# Mutating a nanobody against an archaeal ASCH domain-containing protein

Target, an ASCH domain-containing protein from Archaea: MKWEMGLQEEYIELIKAGKKKIEGRLYDEKRRQIKPGDIIIFEGGKLKVKVKGIRVYSSFKEMLEKEGIENVLPGVKSIEEGVKVYRQFYDEEREKKYGVVAIEIEPIE

Starting nanobody, numbered sequentially along its chain: QLQLVESGGGLVQAGGSMRLSCAASRNVGGYTVGWHRQAPGKQRELVAKIFLTYTSYADSVKGRFTISRDNTKNTVYLQMNSLKVEDTAVYYCAATGYMGEDYYWGQGTQVTVSS

This is the structural model for those sequences.
């Protein structure tokens, strides 16, 4: 299965460099359909990745702790600062309603 | 809706220094924030950007300009040293969100470098 998703270029570059190995999102209706082996196409083809694994958490805090913040948000120094990144786009009510998914990814040539 | 307001521009002599400020209406720590400039008759060009703890610069300003961020004030700065007449431009602050979905621009601030 192939999925199209948005992601700004700076995070795409971290994936290409092998520094960002996990993409974190709300576990909403679309993300619940993504399975290991699926392909994600970021930004209309700027990056294609293979889904290596899917892990679900109750919060971004738990995800960052369990996955390791360096794998999710390389360069962010603390879990607290990492949660603030997601809070800019996802409020606490939506986080509780949907939960959080860690999508383990690997770039495809 | 994110709002960006630039300030700190003005007239400065070549060799001088100036600091620009980009005040955001809310936290932009998850955004890529950049300074762009547009000289008369030229295309707008990226000068510097900050993303998480990473910074990058156009070759024409490396070693002279420094971008920084104060998250407690929701403000991104551009420190400009060793200014040249060629740095004369309107400077714009811009921000792009995590998913690349929006690109927000400020109104711009004029920097004029006289010889």
């Amino acid at each position: 299965m192939k999925w199209e998703m948005g992601l700004q270029e700076e995070y795409i570059e971290l994936i290409k460099a092998g520094k960002k190995k996990i993409e974190g999102r709300l576990y909403d209706e679309k993300r619940r359909q993504i399975k290991p082996g699926d392909i994600i196409i970021f930004e209309g083809g700027k990056l294609k990745v293979k889904v290596k694994g899917i892990r679900v958490y109750s919060s971004f805090k738990e995800m960052l702790e369990k996955e390791g913040i360096e794998n999710v948000l390389p360069g962010v120094k603390s879990i607290e600062e990492g949660v603030k990144v997601y809070r800019q786009f996802y409020d606490e009510e939506r986080e509780k309603k949907y939960g959080v998914v860690a999508i383990e990814i690997e770039p495809i040539e | 809706q994110l709002q960006l307001v630039e300030s700190g521009g003005g007239l400065v002599q070549a060799g001088g220094s100036m600091r620009l400020s980009c005040a955001a209406s809310r936290n932009v720590g998850g955004y890529t924030v950049g300074w762009h400039r547009q000289a008369p008759g030229k295309q707008r060009e990226l000068v510097a950007k900050i993303f998480l703890t990473y910074t990058s610069y156009a070759d024409s300003v490396k070693g002279r300009f420094t971008i920084s961020r104060d998250n407690t004030k929701n403000t991104v700065y551009l420190q400009m040293n060793s200014l040249k007449v060629e740095d004369t431009a309107v400077y714009y602050c811009a921000a792009t969100g995590y998913m690349g979905e929006d690109y927000y621009w400020g109104q711009g601030t004029q920097v004029t470098v006289s010889s």

All structures and outcomes here come from computed predictions, not from measurements.

## 1. p.Val28Ile + p.Thr32Leu + p.Thr53Glu

Is the p.Val28Ile + p.Thr32Leu + p.Thr53Glu mutant predicted to bind more tightly than the starting nanobody? No, less tightly, so the starting design remains the template, the best design so far.

In the template, binder Thr32 in CDR1 hydrogen-bonds to target Gln8 and rests against Glu10. Binder Thr53 in CDR2 bonds to the backbone of target Gly75, while binder Val28 only grazes target Gln88. Leucine lacks threonine's hydroxyl, which may matter, but the mutant cannot be placed reliably on the target, so the cause is uncertain.

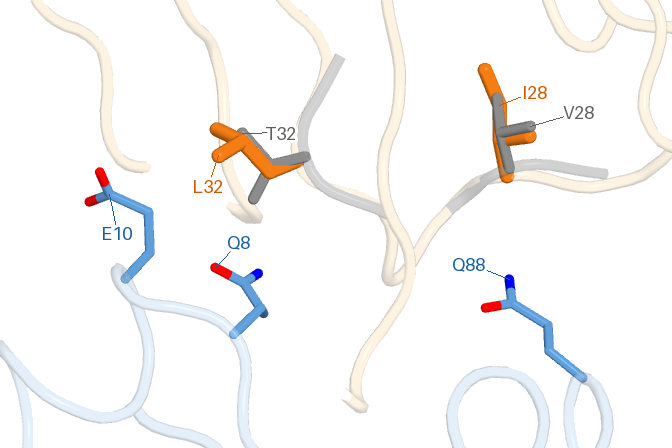
Binder mutations p.Thr32Leu + p.Val28Ile, with old side chains gray, new ones orange, and target Gln8, Glu10 and Gln88 blue. The close-ups each come from a single predicted structure, whose polar contacts are dashed; some don't hold up in repeat predictions, and the text doesn't count them.

## 2. p.Gly29Ile

Is p.Gly29Ile predicted to be harmful or helpful to the complex? Helpful, and this mutant becomes the template.

Binder Gly29 in CDR1 hardly reaches target Gln88, whereas isoleucine lies against Lys84 and Val85 on a target helix. Its branched hydrocarbon probably covers nonpolar surface that glycine leaves open. Binder Gly30 also switches its backbone hydrogen bond from target Gln88 to Tyr11, and binder Met99 gains contact with target Arg25.

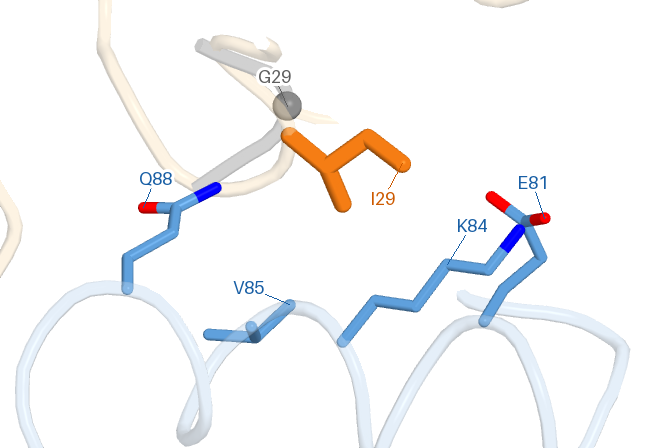
Binder mutation p.Gly29Ile with target Glu81, Lys84, Val85 and Gln88.

## 3. p.Tyr31Asn + p.Leu52Asn + p.Glu101Ser

Does the p.Tyr31Asn + p.Leu52Asn + p.Glu101Ser mutant bind less well than the template? No, it is predicted to bind better, and all three mutations carry forward.

Binder Asn31 hydrogen-bonds to target Gln88, which tyrosine merely leaned on. Binder position 52 trades contact with target Val76 for contact with Gly75 and a hydrogen bond to the Pro74 backbone. Small amides plausibly suit these polar partners, though neither is tested alone. Binder position 101 makes no lasting contact before or after. Elsewhere, binder Ile29 reaches target Val76, and binder Thr32 and Asn71 bond to target Glu10 and Glu81, respectively.

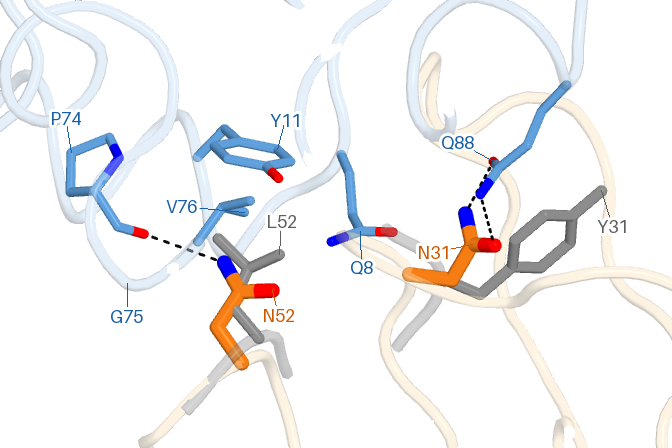
Binder mutations p.Leu52Asn + p.Tyr31Asn with target Pro74, Gly75, Val76 and Gln88.

## 4. p.Arg26Ser + p.Gly97Thr + p.Tyr98Phe

Can you tell whether p.Arg26Ser + p.Gly97Thr + p.Tyr98Phe damages the interface? Yes, predicted binding suffers greatly, and the template stays.

Binder Tyr98 in CDR3 sits among target Leu7, Tyr11, Val85 and Phe89 and hydrogen-bonds to Glu23. Phenylalanine keeps nonpolar contacts but loses both that bond and the backbone pairing with target Gln8. Binder Ser26 gives up arginine's contact with target Gln88, while binder Thr97 gains one with target Phe89. The missing tyrosine hydroxyl is a plausible but unproven cause.

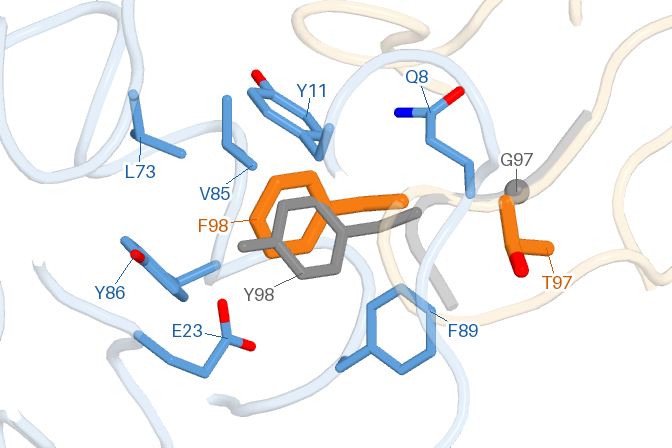
Binder mutations p.Tyr98Phe + p.Gly97Thr with target Gln8, Tyr11, Glu23 and Phe89.

## 5. p.Asn31Ser + p.Met99Ser + p.Gly100Lys

Is the p.Asn31Ser + p.Met99Ser + p.Gly100Lys mutant expected to bind more tightly than the template? No, far less tightly, so it is dropped.

Binder Met99 touches target Gly6, Arg25 and Phe89 and pairs with the Leu7 backbone; the much shorter serine keeps only Gly6. Binder Ser31 loses the hydrogen bond to target Gln88, and binder Lys100 brings a positive charge near target Lys46. Lost contacts and repulsion may both contribute.

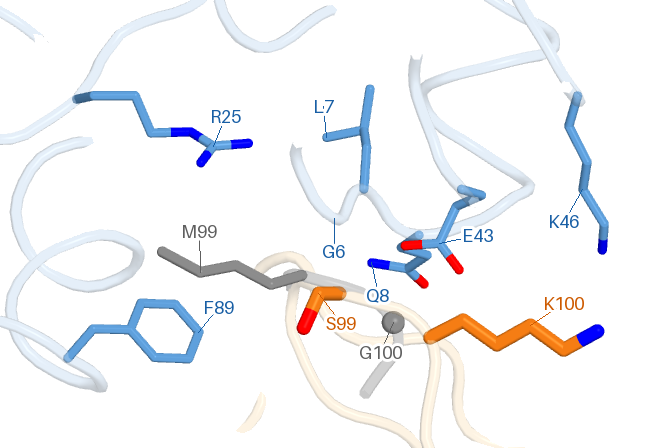
Binder mutations p.Met99Ser + p.Gly100Lys with target Gly6, Arg25, Lys46 and Phe89.

## 6. p.Ser56Asp

Is p.Ser56Asp harmful or helpful to the modelled complex? Neither; it is roughly neutral, and the template keeps serine.

Neither residue at this binder CDR2 position holds a contact with the target, so the added negative charge probably has little to act on.

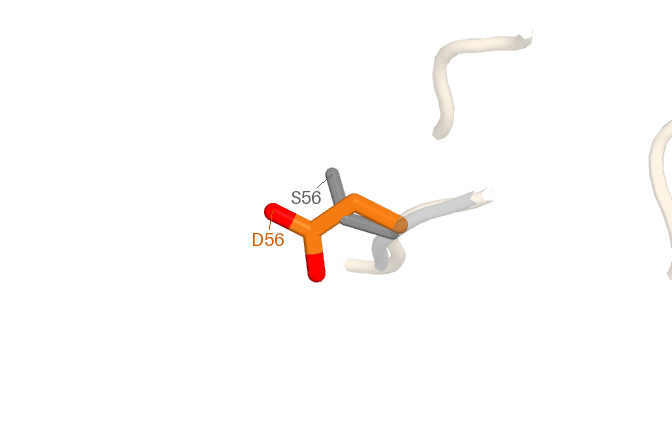
Binder mutation p.Ser56Asp, with no target residue near enough to draw.

## 7. p.Gly100Thr

Is the p.Gly100Thr mutant predicted to bind less well than the template? Yes, less well, so glycine stays.

Both residues only brush target Leu7, Gln8 and Glu43, so direct contacts do not explain the result. Binder Met99 loses target Gly6, although binder Arg26 gains a hydrogen bond to target Gln88. Replacing flexible glycine may shift CDR3 unfavorably in this template.

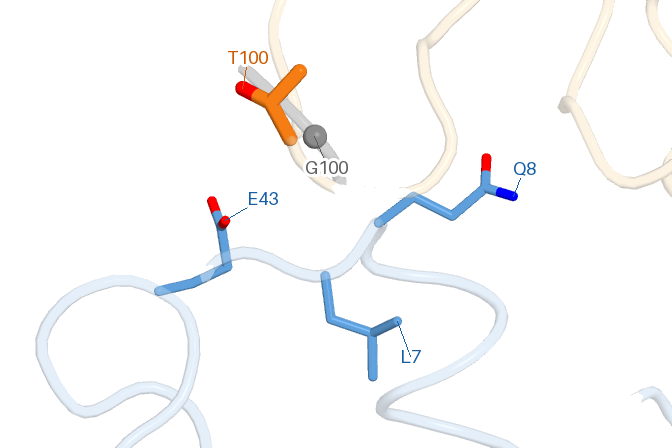
Binder mutation p.Gly100Thr with target Leu7, Gln8 and Glu43.

## 8. p.Asn27Lys + p.Phe51Arg + p.Asn52Phe

Would you say p.Asn27Lys + p.Phe51Arg + p.Asn52Phe damages the interface? Yes, computed binding suffers badly, and the template is unchanged.

Binder Asn27 hydrogen-bonds to target Gln88 and the Lys84 backbone, binder Phe51 covers target Glu10, Tyr11 and Leu14, and binder Asn52 bonds to target Pro74. The mutant has no dependable bound arrangement. Losing both amides and putting a charge on a partly nonpolar patch are possible explanations.

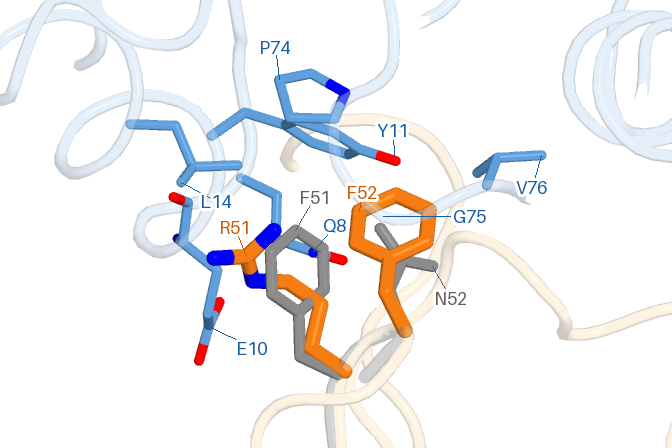
Binder mutations p.Phe51Arg + p.Asn52Phe, overlaid on the template's pose, with target Glu10, Tyr11, Leu14 and Pro74.

## 9. p.Ile29Gly + p.Gly30Pro + p.Thr32Pro

Does the p.Ile29Gly + p.Gly30Pro + p.Thr32Pro mutant bind more tightly than the template? No, it is predicted to bind much less tightly and is discarded.

Binder Ile29 nestles against target Val76, Glu81, Lys84 and Val85. The backbones of binder Gly30 and Thr32 both bond to target Gln8. The mutant's placement is uncertain, but glycine removes a packing side chain, and prolines, rigid and lacking a backbone NH, could disrupt CDR1's hydrogen bonds.

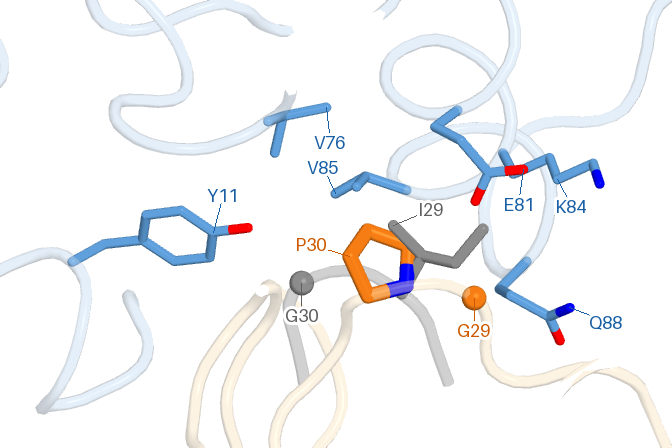
Binder mutations p.Ile29Gly + p.Gly30Pro with target Tyr11, Val76, Lys84 and Val85.

## 10. p.Tyr54Lys + p.Gly97Ala + p.Gly100Ala

Is p.Tyr54Lys + p.Gly97Ala + p.Gly100Ala expected to harm or help the complex? To harm it, so the template stands.

Binder Tyr54 leans on target Leu14, while lysine finds no stable partner. Both alanines, like the glycines, only skim the target. New hydrogen bonds appear elsewhere, but binder Ile29, Gly30 and Met99 lose target Val76, Tyr11 and Gly6, respectively. Lost aromatic packing or small loop shifts could be responsible.

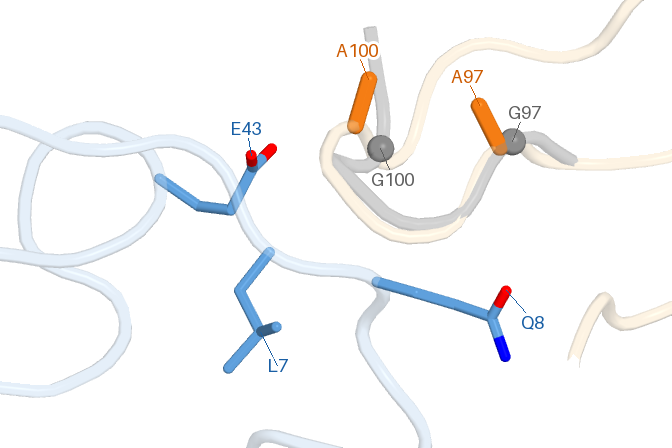
Binder mutations p.Gly100Ala + p.Gly97Ala with target Leu7, Gln8 and Glu43.

## 11. p.Gly30Leu + p.Thr32Glu + p.Tyr98Ile

Is the p.Gly30Leu + p.Thr32Glu + p.Tyr98Ile mutant computed to bind less well than the template? Yes, far less well, and nothing carries forward.

All three original binder residues hydrogen-bond to target Gln8. No trustworthy complex emerges for the mutant. Leucine may crowd CDR1, glutamate may repel target Glu10, and isoleucine offers neither an aromatic ring nor a hydroxyl for target Glu23.

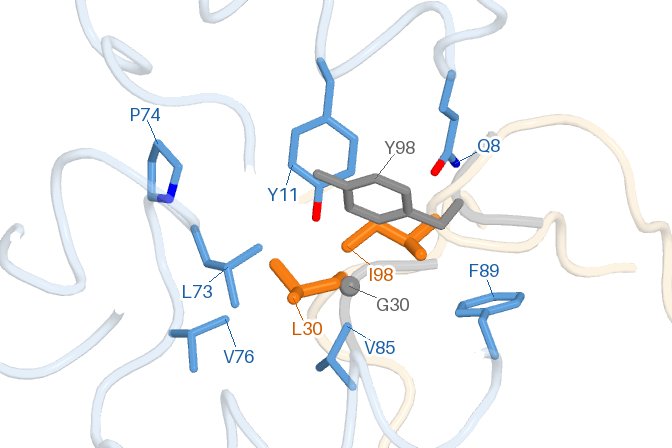
Binder mutations p.Tyr98Ile + p.Gly30Leu with target Gln8, Tyr11, Val85 and Phe89.

## 12. p.Asn31Asp + p.Thr32Ser + p.Gly97Pro

Can you say whether p.Asn31Asp + p.Thr32Ser + p.Gly97Pro damages the interface? Yes, predicted binding suffers, and the template is retained.

Binder Asp31 still bonds to target Gln88. Binder Ser32 keeps target Glu10 but loses threonine's bonds to Gln8, which instead bonds to the backbone of binder Pro97. Binder Asn27 also loses part of its hold on target Gln88. A less well seated CDR1 may explain the decline.

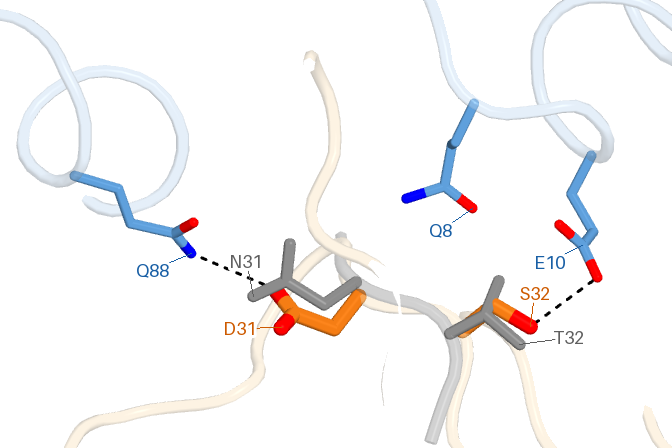
Binder mutations p.Thr32Ser + p.Asn31Asp with target Gln8, Glu10 and Gln88.

## 13. p.Val28Ile + p.Thr53Asp + p.Gly97Pro

Is the p.Val28Ile + p.Thr53Asp + p.Gly97Pro mutant predicted to bind more tightly than the template? Yes, more tightly, and it becomes the new template.

Binder position 53 exchanges contact with target Gly75 for a salt bridge to Lys77. Binder Pro97 meets target Phe89, whereas glycine only grazed Gln8; binder position 28 stays marginal. Binder Tyr98 adds a bond to target Lys20, although some contacts disappear, including binder Tyr54's with target Leu14. The charge pair is an attractive explanation, since the other two mutations also occur in mutants that fare worse, but it is not isolated.

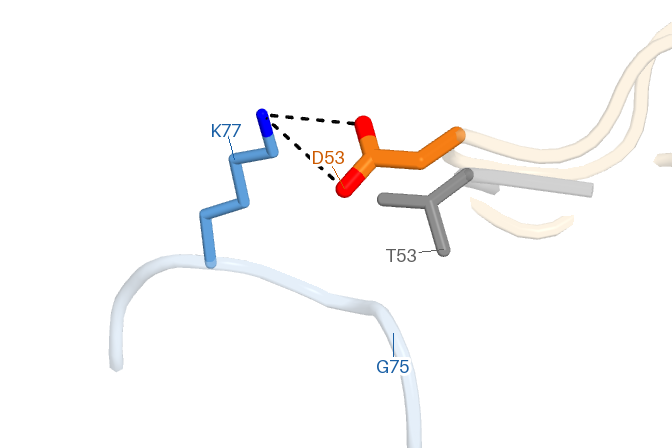
Binder mutation p.Thr53Asp with target Gly75 and Lys77.

## 14. p.Gly100Thr + p.Asp102Thr + p.Tyr103Pro

Is p.Gly100Thr + p.Asp102Thr + p.Tyr103Pro harmful or helpful to the predicted complex? Helpful, and all three mutations join the template.

Binder position 100 still only skims the target, and positions 102 and 103 make no persistent contact before or after. Binder Ser101, however, now rests against target Glu43. Since p.Gly100Thr alone is unfavorable in mutant 7, its effect may depend on its neighbors, and the gain could reflect a reshaped CDR3.

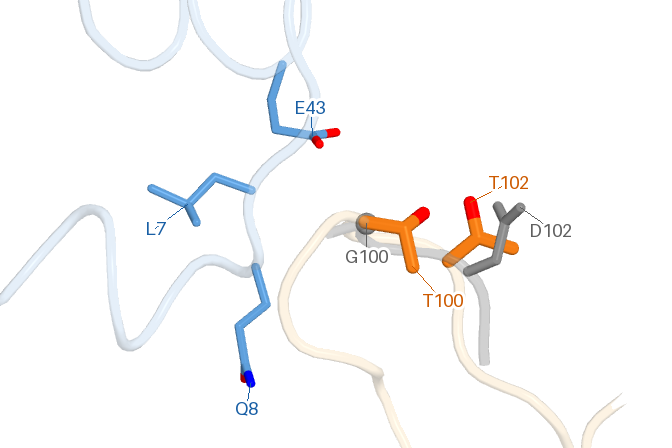
Binder mutations p.Gly100Thr + p.Asp102Thr with target Leu7, Gln8 and Glu43.

## 15. p.Asn52Glu + p.Pro97Asn + p.Thr100Pro

Is the p.Asn52Glu + p.Pro97Asn + p.Thr100Pro mutant expected to bind less well than the template? Yes, much less well, so it is set aside.

Binder Asn52 bonds to the backbone of target Pro74, and binder Pro97 touches target Phe89. The mutant's contacts cannot be assigned with confidence. Charged glutamate cannot donate that hydrogen bond, asparagine may suit the aromatic surface poorly, and proline at the lightly contacting position 100 may distort CDR3.

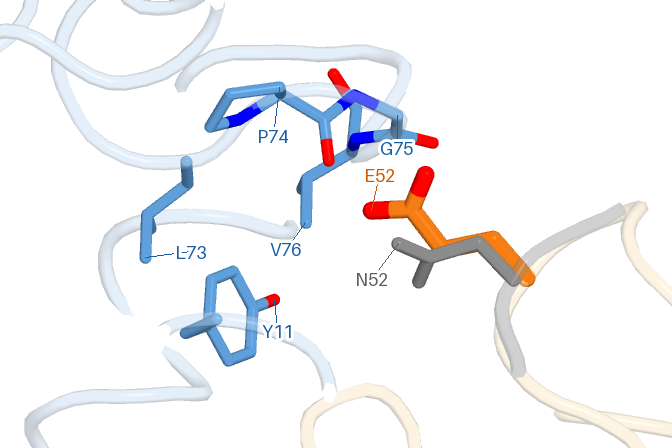
Binder mutation p.Asn52Glu, overlaid on the template's pose, with target Pro74, Gly75 and Val76.

## 16. p.Asn31Asp + p.Tyr98Phe + p.Met99Leu

Would you expect p.Asn31Asp + p.Tyr98Phe + p.Met99Leu to damage the interface? Yes, modelled binding falls sharply, and the template stays.

Binder Asp31 keeps the bond to target Gln88, and binder Leu99 retains contact with target Arg25, Phe89 and Tyr90. Binder Phe98 remains among nonpolar neighbors but loses the hydrogen bonds to target Lys20 and Glu23. As in mutant 4, this suggests that the hydroxyl matters, though the accompanying mutations could contribute.

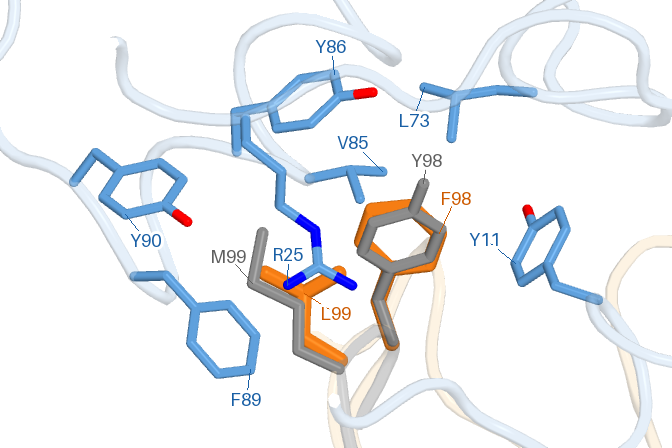
Binder mutations p.Tyr98Phe + p.Met99Leu with target Tyr11, Arg25, Phe89 and Tyr90.

## What this target wants from a binder

Mutant 14 is the best design overall, predicted to bind far better than the start and with a confidently modelled interface. It combines the mutations of mutants 2, 3, 13 and 14.

Final sequence: QLQLVESGGGLVQAGGSMRLSCAASRNIIGNTVGWHRQAPGKQRELVAKIFNDYTSYADSVKGRFTISRDNTKNTVYLQMNSLKVEDTAVYYCAATPYMTSTPYWGQGTQVTVSS

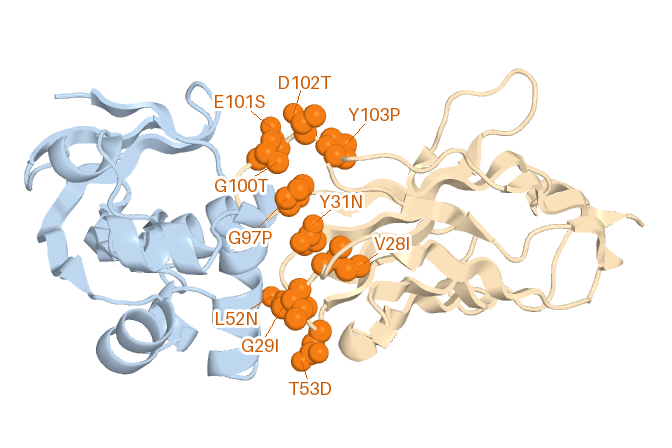
The final complex, with the target pale blue, the binder pale orange and side chains that differ from the start as orange spheres.

In CDR3, the predictions favor binder Tyr98, whose ring meets nonpolar surface while its hydroxyl can reach target Lys20 and Glu23. Beside it, they favor nonpolar binder residues, Pro97 and Met99, against target Phe89.

In CDR1, they favor hydrophobic Ile29 against target Lys84 and Val85, the only gain traced to a single mutation. Around it, small hydrogen-bonding binder residues fit: Asn27 and Asn31 for target Gln88, and Gly30 and Thr32 for target Gln8.

In CDR2, they favor aromatic Phe51 over target Tyr11 and Leu14, and a donor such as Asn52 for the target's Pro74 backbone. Binder Lys49 and Asp53 supply charges opposite to target Glu10 and Lys77.

Mostly on the evidence of combined mutations, the predictions argue against removing the hydroxyl at binder position 98, shrinking position 99 to serine, placing prolines at 30 and 32, charging position 51, or bringing a positive charge near target Lys46.